Student: A phenylalanine sits on a strand of this target, a CENP-V/GFA domain-containing protein from Pseudomonadota, in a site otherwise rich in charged side chains. How do replacements in a nanobody against that site fare?

The target sequence is: MTKAALPDPPYRGGCLCGSVRYCYSGRPRTLIACHCLDCQKQTGATNLLTLIGDRVAFTHEQGDVVRYRKTADSGRFADYVRCAQCGVRVWHEPLAAPEYCFIAVGTLDDPSWVVPVAHIWTSRAAPSAQIPPDAYATPQSPAADRSDLFAAFDRTYPR

The starting nanobody is: ELQLVESGGGLVQAGGSLTVSCAASGFTFSDYRMHWSRQAPGKERELVATIYDDDVTGYADTVKGRFTISRDNAKNTLYLQMNSLKPEDTAMYYCAREGSRTSSNTYWGQGTQVTVSG

This is the structural model for those sequences.
């Protein structure tokens, strides 16, 4: 399996119209593809590539955002964050994991190096999805503390 | 001008408890999401607890069940109650104001030192 080298931080990105800008100044904790139906609906794509990082290393540098709160039957919620001008979904903020940031990879200025190390909710994956047979994959949620996702990244990109 | 002033840090024995406070001024305190972060020597800063403007709270896995974040909008004060303290909780603790709906950077205070011995 061939993958691009992990670029050094910072990782910069923003929305389509240029109004929202952000910067992630840390090492990624993991890179995932989520195939759940919520990710499909809220993006209009068959899955969502996400860079998970440390929240304190994430900076919303400029631009107005709006938050759409989605509450699960359990009462837990996530805020989906969009540019107020063009509507592009730039990141999300689950209540259950406030110590991390969750960047929509397609909004990076250069997403070309991103290959997910893990696939979650593969039971919902579109037939067109190509999930490598040797990739970490789970039909449903990852571990509650995301330790399996972090381990997959560290195996792929050793320190 | 925006100010966040932490206080209440100190030396405490392992297993003990401590409350740190953050006095806020220069903005409408009740409109903003607030959080506590910490930085141990030689480590990266990490968020430990957050509180939304509607008082919903979230916690990092490393402190769940031991720490409680709260706010008093009448006093413009943010609190962190830390129970069952461990030596690995030793860090500088920072109060932070997060952005609301507009572009803004997270603003941190100067920090208050918490040292857990034993």
């Amino acid at each position: 399996m061939t993958k691009a080298a992990l670029p050094d931080p910072p990782y910069r990105g923003g929305c389509l119209c240029g109004s929202v800008r952000y910067c992630y100044s840390g090492r990624p904790r993991t890179l995932i593809a989520c195939h759940c139906l919520d990710c499909q609906k809220q993006t209009g794509a068959t899955n969502l590539l996400t860079l998970i990082g440390d929240r304190v290393a994430f900076t919303h540098e400029q631009g107005d955002v709006v938050r759409y709160r989605k509450t699960a039957d359990s009462g837990r919620f996530a805020d989906y964050v969009r540019c107020a001008q063009c509507g592009v979904r730039v990141w999300h903020e689950p209540l259950a994991a406030p110590e991390y940031c969750f960047i929509a990879v397609g909004t990076l200025d250069d997403p070309s190096w991103v290959v997910p190390v893990a696939h979650i909710w593969t039971s919902r994956a579109a037939p067109s999805a190509q999930i490598p047979p040797d990739a970490y994959a789970t039909p449903q949620s990852p571990a509650a503390d995301r330790s399996d996702l972090f381990a997959a990244f560290d195996r792929t990109y050793p320190r | 001008e925006l100010q966040l002033v932490e206080s209440g840090g100190g030396l405490v024995q392992a297993g003990g408890s401590l409350t740190v406070s953050c006095a806020a001024s220069g903005f409408t305190f009740s409109d903003y999401r607030m959080h506590w972060s910490r930085q141990a020597p030689g480590k990266e800063r990490e968020l430990v607890a957050t509180i939304y403007d509607d008082d919903v709270t979230g916690y990092a896995d490393t402190v769940k069940g031991r720490f409680t974040i709260s706010r008093d909008n009448a006093k413009n004060t943010l609190y962190l109650q830390m129970n069952s303290l461990k030596p690995e909780d030793t860090a500088m603790y920072y109060c932070a104001r997060e952005g609301s709906r507009t572009s803004s950077n997270t603003y941190w205070g100067q920090g208050t030192q918490v040292t857990v011995s034993g």

Tutor: Every structure and binding effect here is a prediction, and nothing is measured. Each design is compared with the best design so far, and numbering is sequential along each chain, with no antibody scheme.

Student: What does T57L do in the nanobody's CDR2?

Tutor: It ranks far lower than the start. Threonine only grazes the target's L95, and with leucine the model finds no reliable placement for the nanobody. So faint a contact doesn't explain the loss.

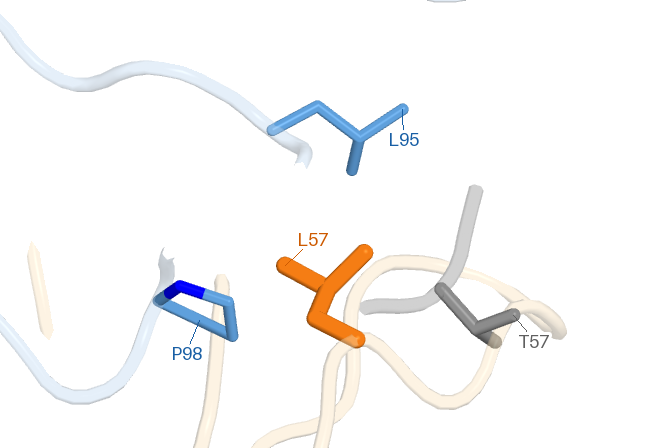
T57L near target L95 and P98, with the old side chain gray, the new one orange and target residues blue. The close-ups each come from a single predicted structure, whose polar contacts are dashed; a bond that most other predictions lack is treated as absent in the text.

Student: And E98V, in CDR3?

Tutor: That replacement is computed to be highly unfavorable. Glutamate forms a salt bridge with R55 on a target helix. Valine has no charge to offer, which may be why the complex becomes uncertain.

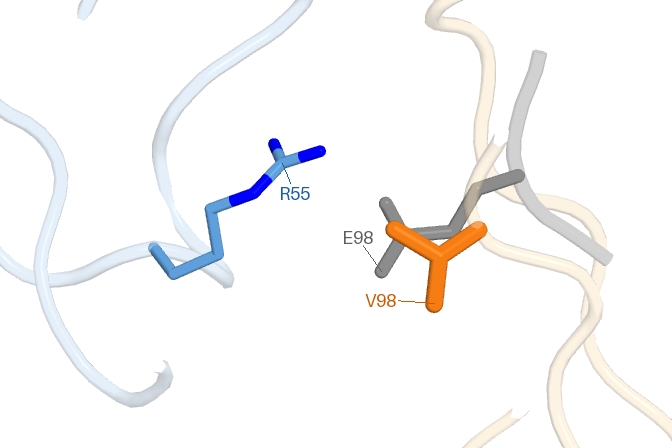
E98V beside target R55.

Student: What about E98R at the same position?

Tutor: It also ranks far below the start, with no dependable structure. Arginine puts a positive charge where a negative one pairs with the target's R55, plausibly turning attraction into repulsion.

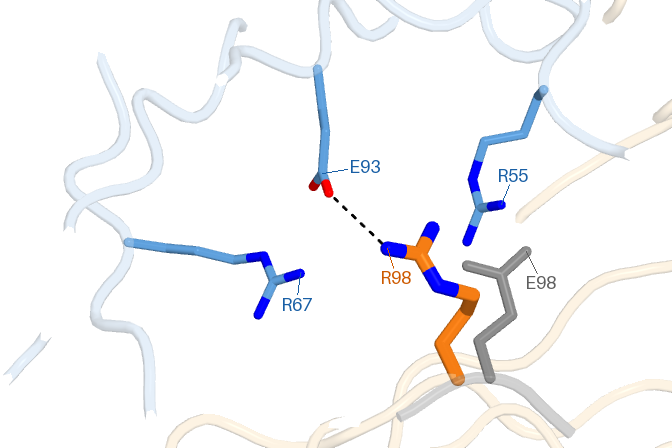
E98R with target R55, R67 and E93.

Student: How does V56P fare in CDR2?

Tutor: It outperforms the start in silico and becomes the best design so far. Valine and proline both rest against the target's L95 and F77, the phenylalanine you mention. Since the partners are unchanged, the gain may come from proline restraining the loop while keeping a nonpolar surface against them.

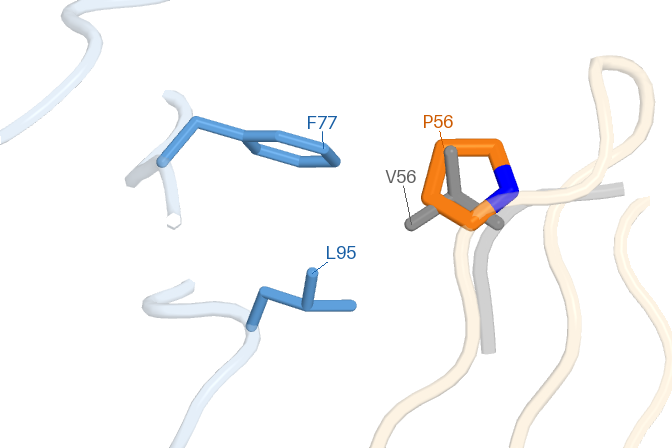
V56P against target F77 and L95.

Student: With P56 carried forward, what does S103N do in CDR3?

Tutor: The design ranks about the same, so serine stays. Serine brushes the target's H60, while asparagine brushes both H60 and E61. The longer polar side chain appears to add nothing substantial.

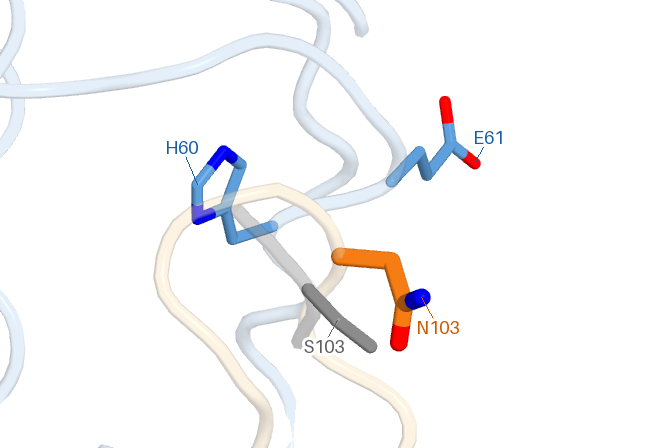
S103N near target H60 and E61.

Student: And R101S, in the same loop?

Tutor: By the model, this design is much less likely to bind. Arginine lies loosely along the target's H60, G63, D64, V65 and R67, and the serine variant cannot be placed with confidence. Those light contacts leave the size of the drop unexplained.

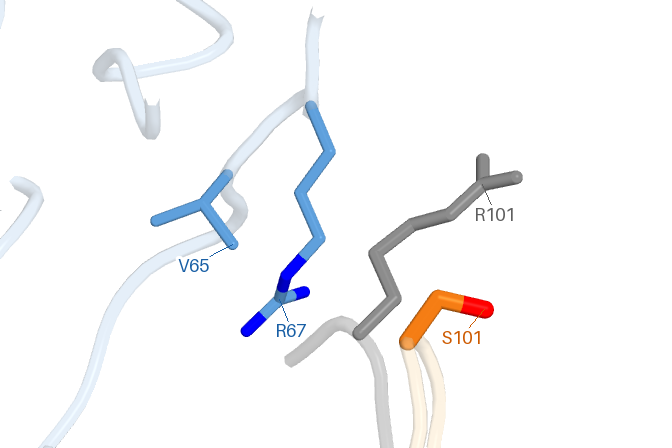
R101S laid onto the earlier design's pose, with target V65 and R67.

Student: What happens with Y59L in CDR2?

Tutor: It ranks lower than the best design so far. Tyrosine and leucine both skim the target's loop residues A96, P98 and E99, so the contacts show no cause. The aromatic ring might help support the nanobody's own structure.

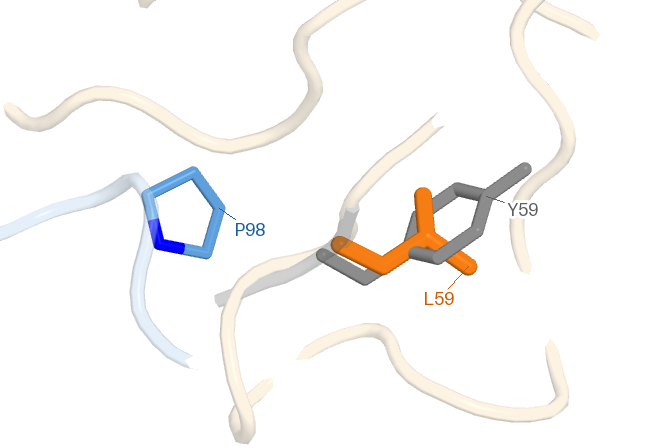
Y59L near target P98.

Student: Back in CDR3, how does R101W do?

Tutor: It underperforms badly in silico. Arginine's loose contacts give way to an unreliable complex. With both a small polar residue and a large aromatic one losing here, size alone seems a poor explanation.

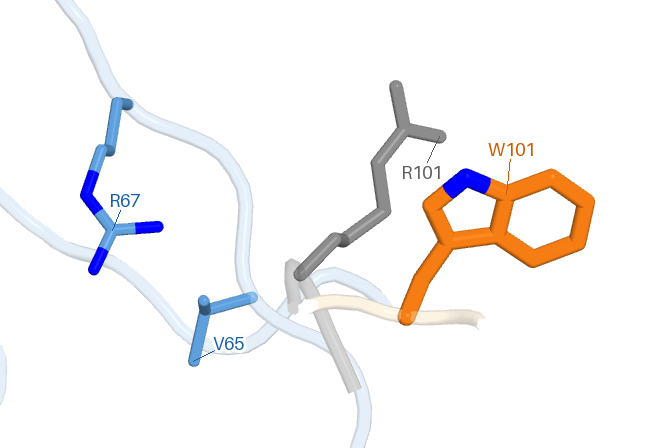
R101W laid onto the earlier design's pose, with target V65 and R67.

Student: What about D54P in CDR2?

Tutor: That design is expected to be a far weaker binder. The nanobody's aspartate forms a salt bridge with R69 on a target strand, and no convincing complex emerges with proline. Proline removes the charge and restricts the backbone, and either could be responsible.

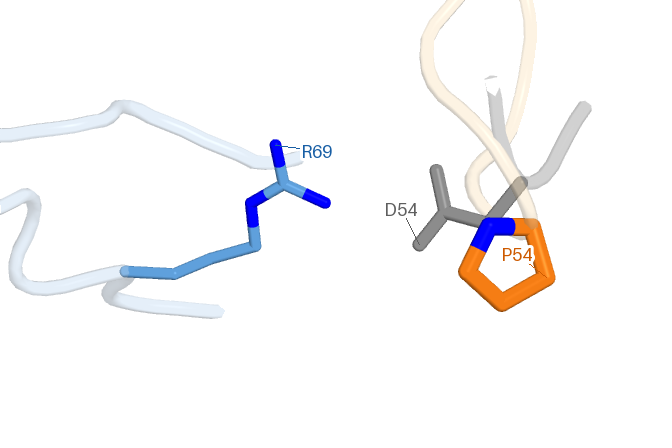
D54P beside target R69.

Student: How does R33Y fare in CDR1?

Tutor: It ranks far lower. Arginine pairs with the target's E93, though it also sits near the target's positive R67. Tyrosine would ease that repulsion but give up the salt bridge. Its placement is uncertain, so I can only infer that the bridge matters more.

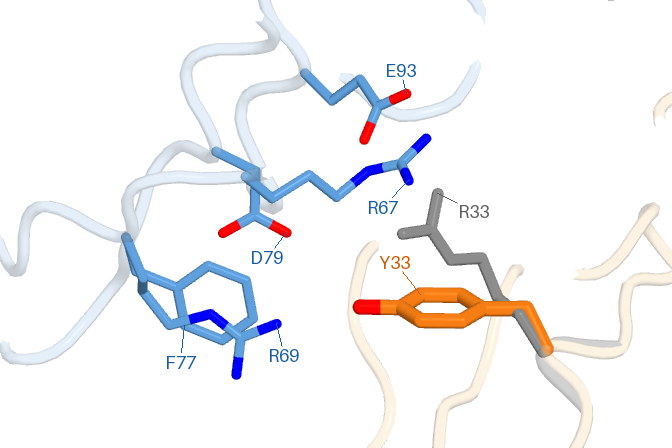
R33Y laid onto the earlier design's pose, with target R67, R69, F77, D79 and E93.

Student: And Y52S in CDR2?

Tutor: The replacement is computed to be strongly unfavorable. In the best design so far, the tyrosine ring lies against the target's F77 and L95. Serine is probably too small and polar to cover that hydrophobic patch, and the model settles on no clear arrangement.

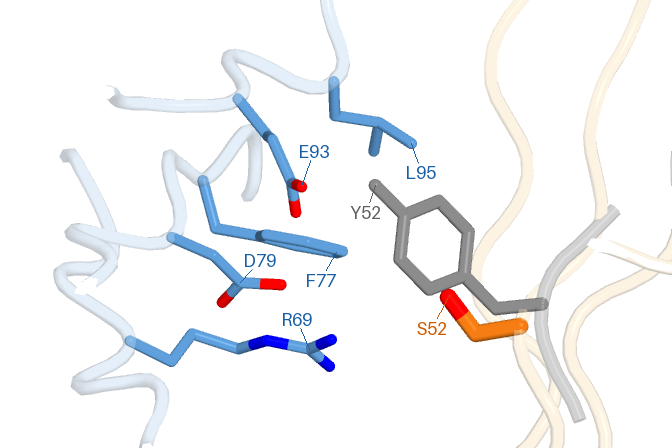
Y52S with target R69, F77, D79, E93 and L95.

Student: What does Y52A do?

Tutor: It too ranks far lower, again without a trustworthy complex. Alanine is nonpolar, so serine's polarity is unlikely to be the whole problem. Both lack the ring that reaches the target's F77 and L95.

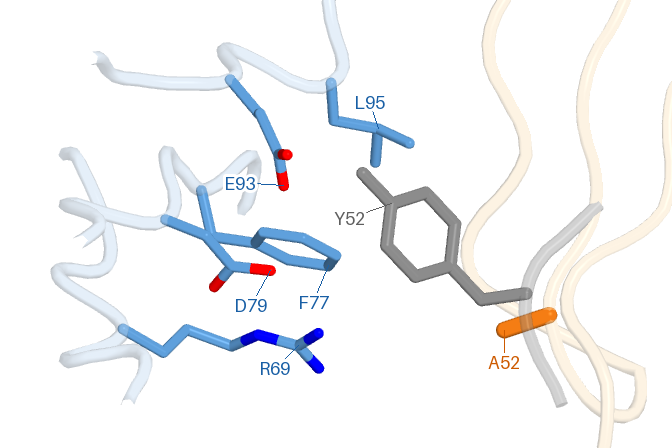
Y52A laid onto the earlier design's pose, with target R69, F77, D79, E93 and L95.

Student: How does E98V fare now that the nanobody carries P56?

Tutor: It underperforms the best design so far in silico, plainly but less steeply than before. This time there is a structure to read, in which valine only just reaches the target's R55 and the salt bridge is gone. The nanobody's R33 is also no longer close to the target's R67, but any relief seems too small to compensate. Glutamate stays.

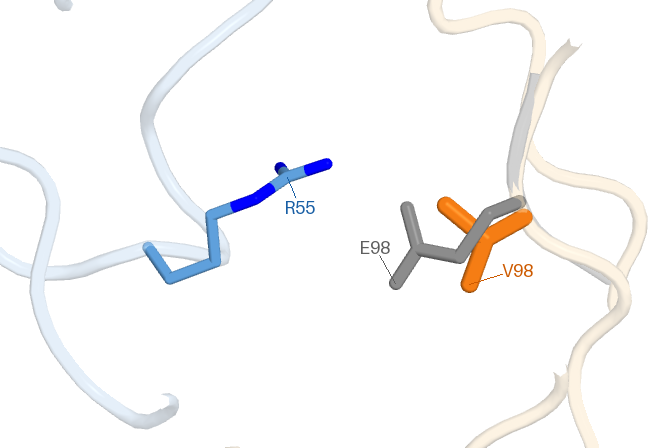
E98V beside target R55.

Student: What about S104G in CDR3?

Tutor: This design ranks higher and becomes the best design so far. Serine makes a backbone-to-backbone hydrogen bond with the target's H60, adds another bond to that residue's backbone and presses against it. Glycine keeps only the backbone-to-backbone bond. Losing contacts doesn't explain a gain, but glycine's flexibility may let the loop lie more comfortably along the target strand.

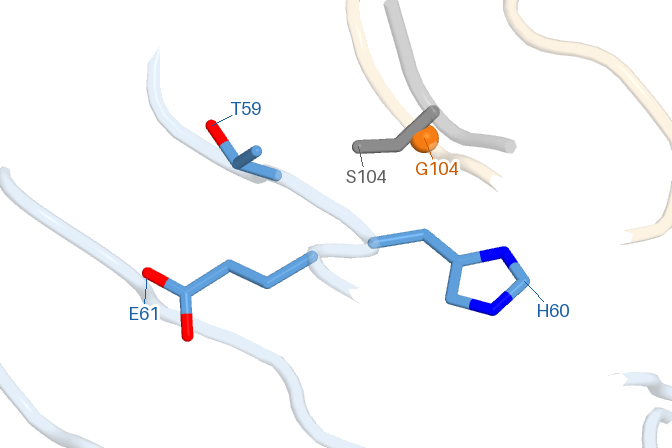
S104G alongside target T59, H60 and E61.

Student: With P56 and G104 in place, what does S103D do?

Tutor: It makes binding much less likely, by the model. Serine lightly touches the target's H60 and E61, whereas the aspartate variant has no well-defined placement. The similarly sized asparagine is tolerated in the earlier design, so repulsion from the target's E61 is a reasonable guess, though the neighboring glycine also differs between the two.

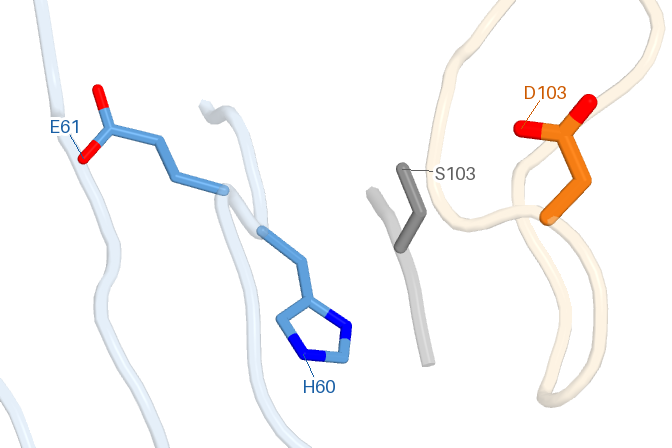
S103D laid onto the earlier design's pose, with target H60 and E61.

Student: And T106F, further along CDR3?

Tutor: It is expected to give a stronger binder, and it is carried forward. Threonine scarcely meets the target's R55, while phenylalanine lies against it. An aromatic ring can cover arginine's aliphatic stem or interact with its positive charge, and either could account for the gain.

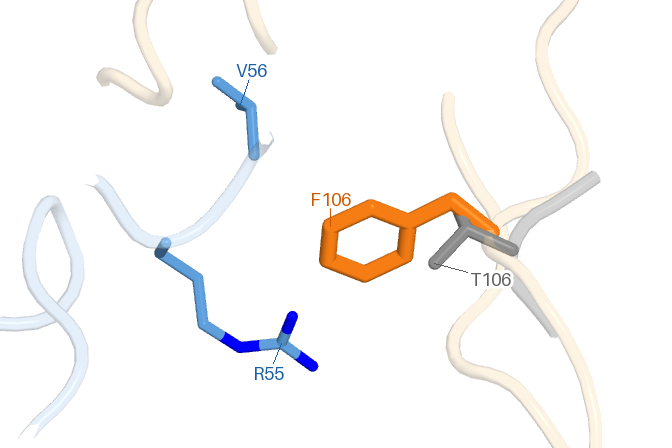
T106F with target R55 and V56.

Student: What does R101N do in that design?

Tutor: It ranks about level, so arginine stays. In this background, arginine forms a salt bridge with the target's D64. Asparagine instead nestles against the target's V65, bonds with it backbone to backbone, and hydrogen-bonds to the target's R67. Next door, the nanobody's T102 trades packing against D64 for a hydrogen bond to it. The new contacts appear to offset the lost bridge, so a positive charge at 101 looks dispensable here.

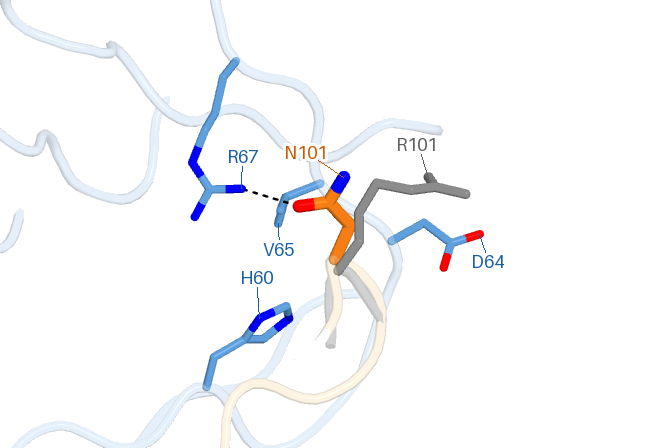
R101N with target H60, D64, V65 and R67.

Student: Which design is the best overall?

Tutor: The one carrying V56P, S104G and T106F. It ranks far higher than the start, and its interface is predicted with confidence.

Its sequence is: ELQLVESGGGLVQAGGSLTVSCAASGFTFSDYRMHWSRQAPGKERELVATIYDDDPTGYADTVKGRFTISRDNAKNTLYLQMNSLKPEDTAMYYCAREGSRTSGNFYWGQGTQVTVSG

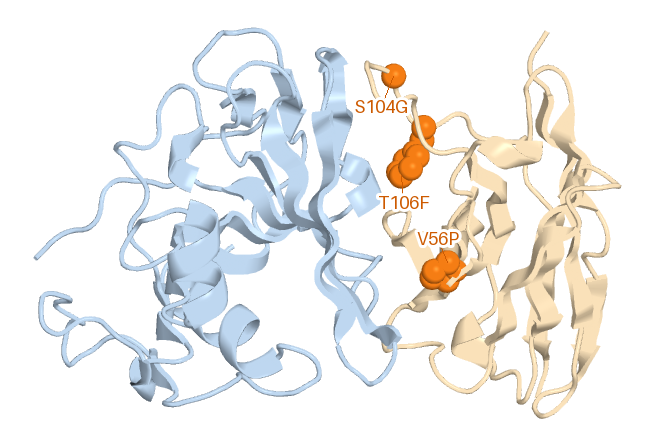
The whole final complex, with the target pale blue, the nanobody pale orange and side chains that differ from the start as orange spheres.

Student: So what does this target want from a binder?

Tutor: The predictions favor a covered hydrophobic patch together with matched charges. Over the target's F77 and L95, they favor a large aromatic side chain at nanobody position 52 and proline at 56. For the charges, the nanobody's R33 pairs with the target's E93, its D54 with the target's R69, and its E98 with the target's R55, against which an aromatic ring at 106 also rests.

CDR3 residues 102 to 104 hydrogen-bond to the target's backbone at G63, E61 and H60. Here the predictions favor glycine at 104 and a neutral polar residue at 103, while arginine and asparagine serve about equally at 101 in the best design. The nanobody's L47 and T50 meet the target's P98, and its W108 meets the target's V56, though no replacement tests their importance.

The predictions argue against removing any of those three charge pairs, shrinking the nanobody's Y52, placing aspartate at 103, or using serine or tryptophan at 101. They also disfavor leucine at 57 or 59, so a residue that makes little contact with the target is not necessarily free to change.